# Designing an antibody Fv against acylphosphatase

The target is an acylphosphatase from unclassified Gammaproteobacteria: MSNKTVYGWVAGRVQGVAYRASMQQEAHRLELTGWVQNLPDGRVEFLACGLGDHVDHLVQWARQGPTFARVDQLHDEERPFQDLGSFEVRR

The starting Fv, numbered sequentially along each chain: VH: EVQLVESGGGLVQPGGSLRLSCAASGFTFSDSEIHWVRQAPGKGLEWVARIIPSIDLPRYADSVKGRFTISADTSKNTAYLQMNSLRAEDTAVYYCARVGGIGDPDGYVIVYWGQGTLVTVSS VL: DIQMTQSPSSLSASVGDRVTITCRASQDMSEDEPMGIAWYQQKPGKAPKLLIYWASNLQSGVPSRFSGSGSGTDFTLTISSLQPEDFATYYCQQYYKTPFTFGQGTKVEIK

Every structure here is a prediction, and every statement about binding is inferred from those structures rather than measured.

## The CDR-H3 and CDR-H2 contacts

If heavy-chain G103→R + Y108→F + light-chain E31→P is made, the binder is predicted to bind better, and this design becomes the current lead. Arginine keeps glycine's backbone hydrogen bonds to target T67 and adds a side chain that rests against and hydrogen-bonds to target Q64. Phenylalanine still covers target Q25, E26 and R29 but loses the hydroxyl that bonded to E26. Light-chain position 31 makes no lasting contact either way. The reach to Q64 may explain the gain, though no mutation is isolated.

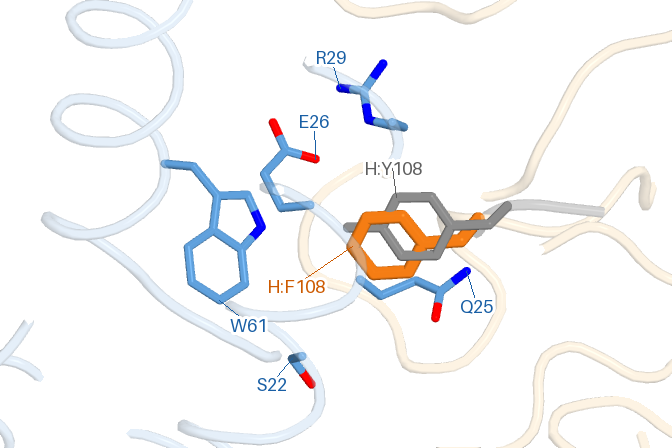
Heavy-chain Y108→F near target Q25, E26 and R29, with the old side chain gray, the new one orange and target residues blue. Each close-up shows one of several predicted models, with close polar atoms joined by dashes; only those that persist from model to model count as bonds in the text.

Here's what heavy-chain S54→P + I102→P does: it raises predicted affinity, and both prolines are carried forward. Serine only grazed target H57, whereas the proline ring sits against it. Position 102 gives up a backbone hydrogen bond to target W61, and neighbouring heavy-chain R103 trades its bond to the Q64 side chain for more bonds to the target backbone. Proline restricts backbone motion, so these loops may be better preorganized.

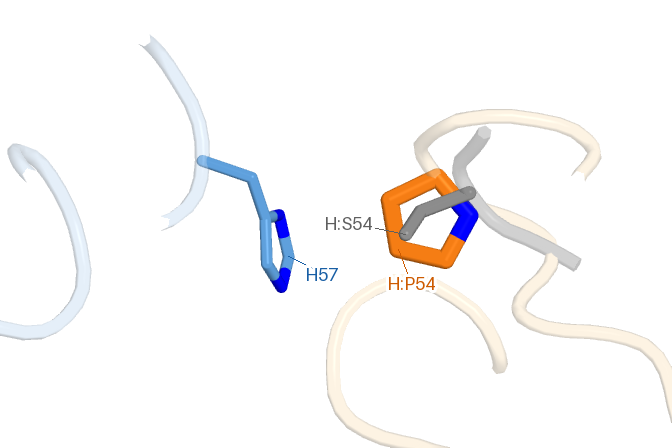
Heavy-chain S54→P beside target H57.

## Around target H54, Q25 and Q64

With the current lead as the baseline, heavy-chain I55→L + light-chain P34→E sharply lowers predicted affinity. In the lead, I55 lies against target H54 and H57, and P34 against target Q25. The new design cannot be placed reliably, so its contacts are unknown. Altered branching at one site or a new charge at the other could disturb the fit.

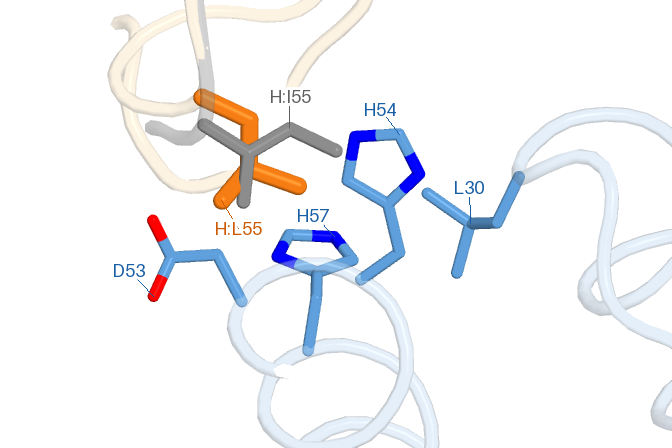
Heavy-chain I55→L near target D53, H54 and H57.

Note on heavy-chain I52→L + I55→L: it weakens predicted affinity. L52 still meets target R29, and L55 keeps both histidines while also reaching target D53. Further contacts form around target R29 and L30, but heavy-chain R103 loses some of its hold on target P66, T67 and A69. Gains on one side of an interface may be paid for on the other.

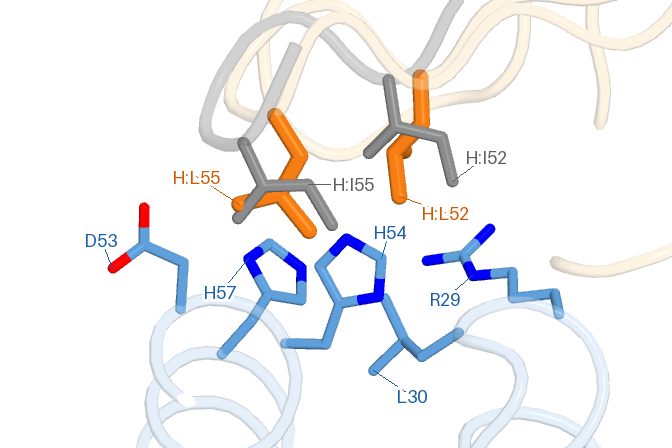
Heavy-chain I52→L + I55→L near target R29, L30, H54 and H57.

If heavy-chain I55→L + light-chain T98→L is made, binding is expected to be much worse. T98 has no persistent target contact in the lead, and the variant yields no dependable complex. Every design containing L55 has fallen behind, which suggests that isoleucine's branching near the backbone better suits target H54 and H57.

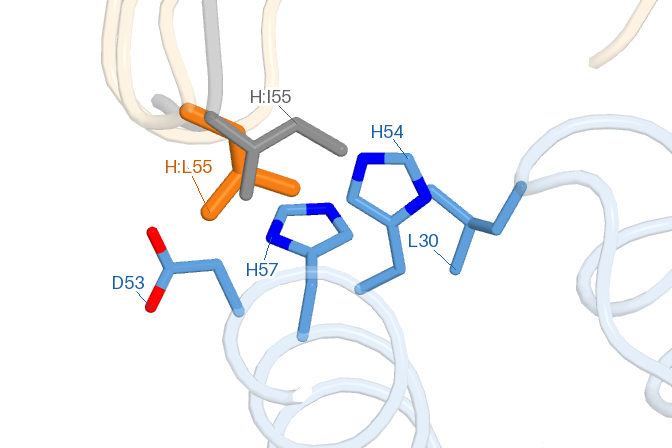
Heavy-chain I55→L, overlaid on the lead's pose, near target H54 and H57.

Here's what heavy-chain G100→A + light-chain M35→S + G36→A does: it lowers predicted affinity. None of the original residues steadily touches the target, and A36 only brushes target Q25. Yet the binder shifts. Heavy-chain P102 gains a backbone bond to target W61, while R103 loses bonds to the backbone of target Q64 and P66. The glycines may permit loop shapes that alanine disfavors.

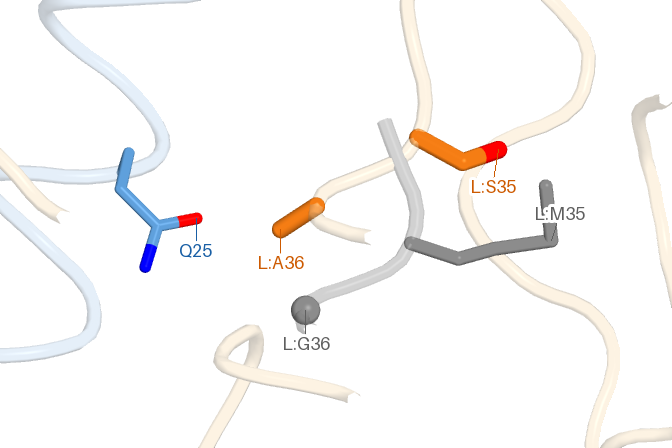
Light-chain M35→S + G36→A near target Q25.

Against the current lead, heavy-chain R103→N + light-chain D32→H + W54→F keeps predicted affinity near baseline, and the lead is retained. Asparagine reaches less of the target backbone than arginine, but bonds to target Q64 and G65 and preserves the backbone link to T67. H32 loses a marginal contact with target Q24, while F54 takes tryptophan's place against target Q25. A smaller aromatic ring appears tolerable there.

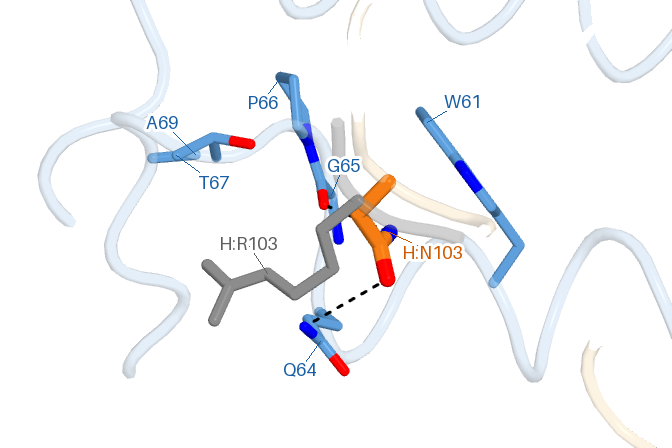
Heavy-chain R103→N beside target Q64, G65, P66 and T67.

## The charged contacts and their neighbours

Note on heavy-chain L57→Q + R59→G: it greatly weakens predicted affinity. The lead sets L57 against target H54 and pairs R59 with target E31 in a salt bridge. Glutamine makes the first site polar, and glycine removes the second side chain altogether. No trustworthy pose emerges, and either loss could be responsible.

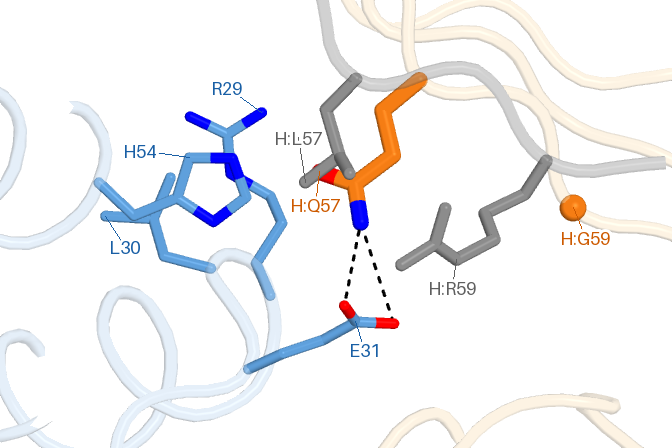
Heavy-chain L57→Q + R59→G near target L30, E31 and H54.

If heavy-chain I55→G + R103→K is made, the binder is predicted to bind far worse, with no settled placement. Glycine removes the hydrophobic surface that meets target H54 and H57. Lysine keeps the positive charge but lacks arginine's broad guanidinium group, which can bond to several backbone carbonyls along target Q64 to A69. Two separate anchors are probably weakened at once.

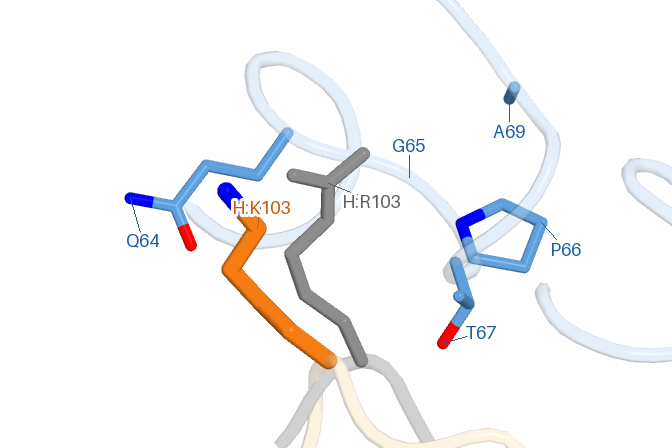
Heavy-chain R103→K beside the target stretch from Q64 to A69.

Here's what heavy-chain R50→F + P102→M does: it lowers predicted affinity steeply. In the lead, R50 only skims target R29 and E31, and P102 skims target W61. These light contacts do not explain why the modelled complex becomes unreliable. Losing a positive charge near E31, or the loop restraint of proline, might matter.

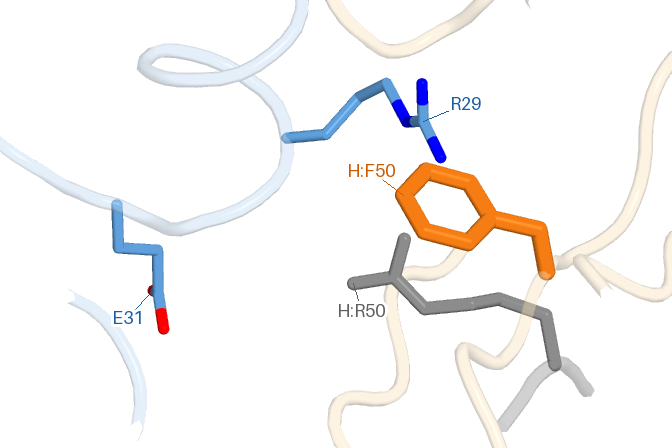
Heavy-chain R50→F near target R29 and E31.

Relative to the current lead, heavy-chain D104→K + F108→L lowers predicted affinity by a wide margin. D104 hydrogen-bonds to target T67, and F108 spreads across target Q25, E26 and R29. Lysine cannot accept a hydrogen bond as aspartate does, and leucine lacks a flat aromatic face. With no credible pose, these effects cannot be separated.

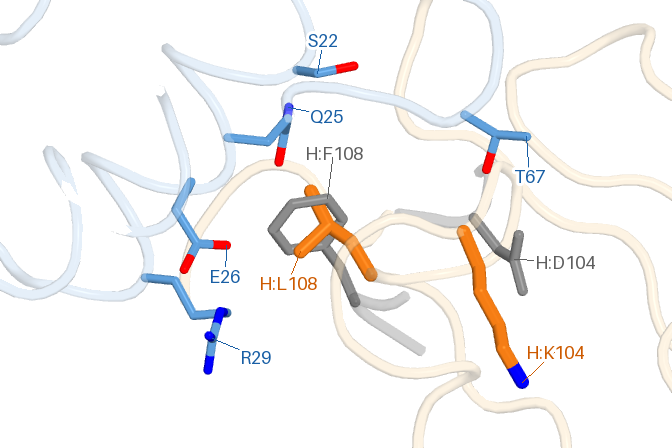
Heavy-chain D104→K + F108→L near target Q25, E26, R29 and T67.

Note on light-chain P34→E + Y96→L: it severely weakens predicted affinity, leaving the binding mode unresolved. In the lead, P34 touches target Q25, while Y96 lies against target H28 and bonds to it through the backbone. Both rings are lost. P34→E has now accompanied two large drops, although never as the only mutation.

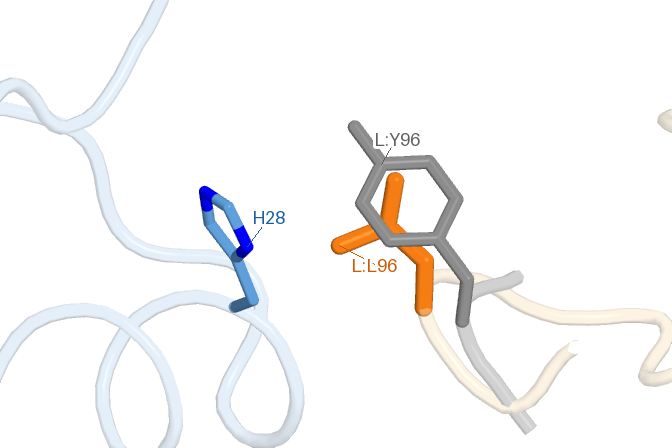
Light-chain Y96→L beside target H28.

## CDR-H2 beside target R29 and L30

If heavy-chain I52→L + P58→T is made, binding is predicted to improve, and this design becomes the current lead. L52 stays against target R29, and position 58 has no steady contact before or after. Their neighbours gain: heavy-chain E33 lies against R29, R50 bonds to its backbone, and L57 reaches target L30, while R103 loses a bond to the target T67 backbone. The same gains appeared with I52→L + I55→L, suggesting that L52 produces them and that L55 was the liability there. T58 may also contribute.

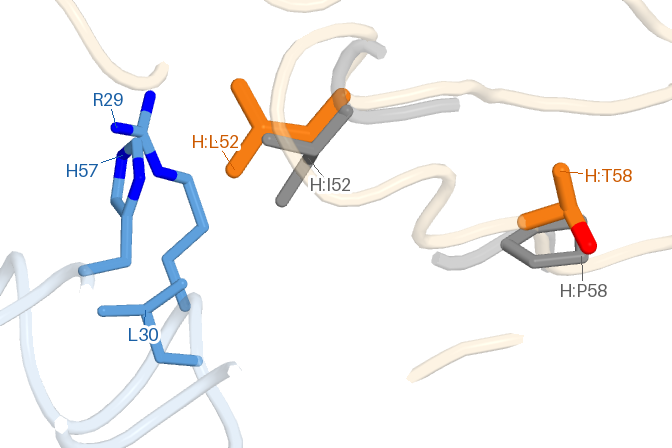
Heavy-chain I52→L + P58→T near target R29, L30 and H57.

Here's what heavy-chain L57→P + F108→Y does: it cuts predicted affinity drastically, and no convincing complex forms. In the lead, L57 spans target L30 and H54, and F108 covers target Q25, E26 and R29. Tyrosine made those same contacts in the starting design, so suspicion falls on proline, which shortens the side chain and constrains the backbone.

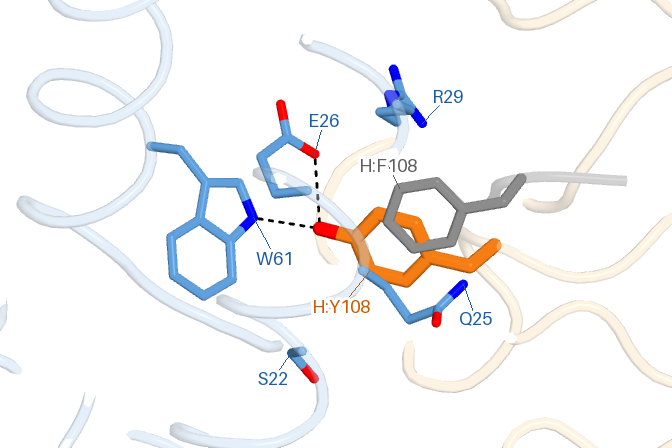
Heavy-chain F108→Y near target Q25, E26 and R29.

## CDR-H3 and the target stretch from W61 to A69

With the current lead as the baseline, heavy-chain L52→W + P102→I + R103→N greatly lowers predicted affinity. The pose is uncertain. Tryptophan may crowd target R29 where leucine fits, isoleucine removes a loop restraint near target W61, and asparagine lacks arginine's reach along target Q64 to A69. I102 and N103 each appeared in well-placed designs, making W52 a plausible suspect.

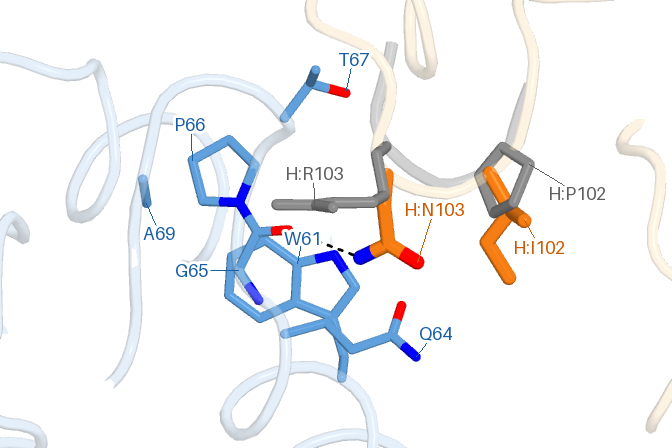
Heavy-chain P102→I + R103→N near target W61, Q64 and T67.

Note on heavy-chain D31→Q + R50→N + R103→N: it weakens predicted affinity substantially, again without a reliable placement. D31 only grazes target R29 and H57, but R50 in this lead bonds to the R29 backbone and forms a salt bridge with target E31. Short, neutral asparagine cannot supply that bridge, and at position 103 it probably reaches less of the target backbone.

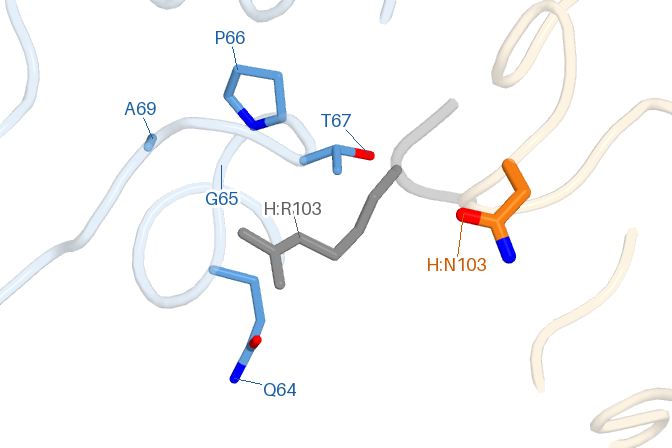
Heavy-chain R103→N, overlaid on the lead's pose, near target Q64 to A69.

If heavy-chain D56→S + R103→N + V109→T is made, binding is expected to be far worse. Positions 56 and 109 make no lasting contact, and N103 loses arginine's whole hold on target Q64 to A69. Heavy-chain D104 now bonds to target T67 through its backbone instead of its side chain, and heavy-chain I55 loses target H57. Since N103 kept contact in an earlier design, its fit seems to depend on its surroundings.

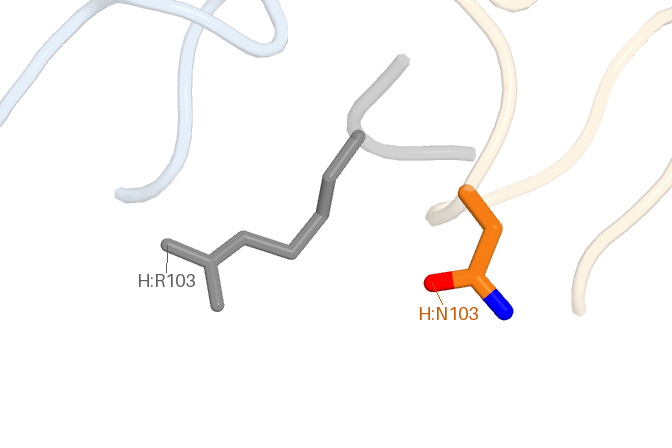
Heavy-chain R103→N, with the earlier binder overlaid on the new pose and no target residue close enough to draw.

Here's what heavy-chain R103→Y + F108→Y does: it raises predicted affinity, giving a new lead. Y103 gives up arginine's bonds to the target backbone but lays its ring against target W61 and Q64, keeping a bond from its own backbone to T67. Y108 restores the hydrogen bond to target E26, while heavy-chain R50 loses its bond to the target R29 backbone. Aromatic packing and the recovered hydroxyl could each contribute.

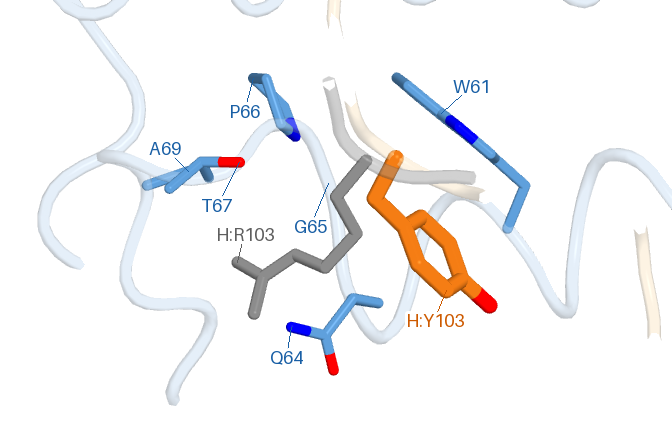
Heavy-chain R103→Y beside target W61, Q64 and T67.

## What this target wants

That last design is the best overall, with a confidently modelled interface and far better predicted binding than the start. It carries heavy-chain I52→L + S54→P + P58→T + I102→P + G103→Y + light-chain E31→P: VH: EVQLVESGGGLVQPGGSLRLSCAASGFTFSDSEIHWVRQAPGKGLEWVARILPPIDLTRYADSVKGRFTISADTSKNTAYLQMNSLRAEDTAVYYCARVGGPYDPDGYVIVYWGQGTLVTVSS VL: DIQMTQSPSSLSASVGDRVTITCRASQDMSPDEPMGIAWYQQKPGKAPKLLIYWASNLQSGVPSRFSGSGSGTDFTLTISSLQPEDFATYYCQQYYKTPFTFGQGTKVEIK

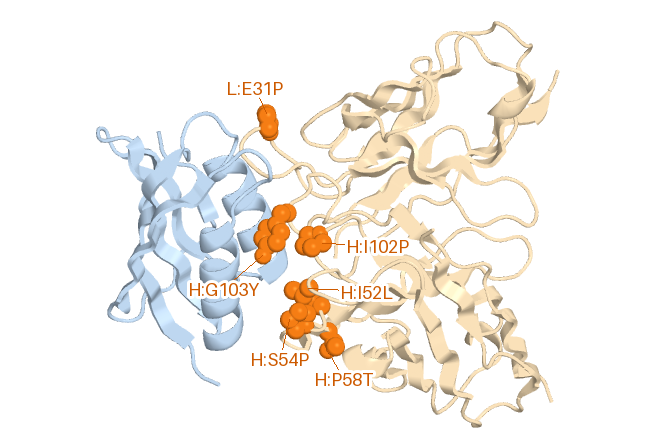
The final complex, with the target pale blue, the binder pale orange and side chains that differ from the start as orange spheres.

The predictions favor matched charges beside a hydrophobic patch. On the heavy chain, E33 pairs with target R29, and R50 and R59 pair with target E31. Nonpolar L52, P54, I55 and L57 cover target R29, L30, H54 and H57, where shape seems to matter as much as hydrophobicity.

In CDR-H3, they favor an aromatic ring at 103 against target W61 and Q64, hydrogen bonds to target T67 from D104 and the backbone of 103, and an aromatic at 108 across target Q25, E26 and R29. On the light chain, they favor rings: P34 and an aromatic at 54 against target Q25, and Y96 against target H28.

The predictions argue against leucine or glycine at heavy-chain 55, glutamine or proline at 57, great bulk at 52, lysine at 104, removing the arginines facing target E31, and glutamate at light-chain 34. Loop glycines also deserve caution, even without target contact. Because every design combines mutations, these preferences remain inferences.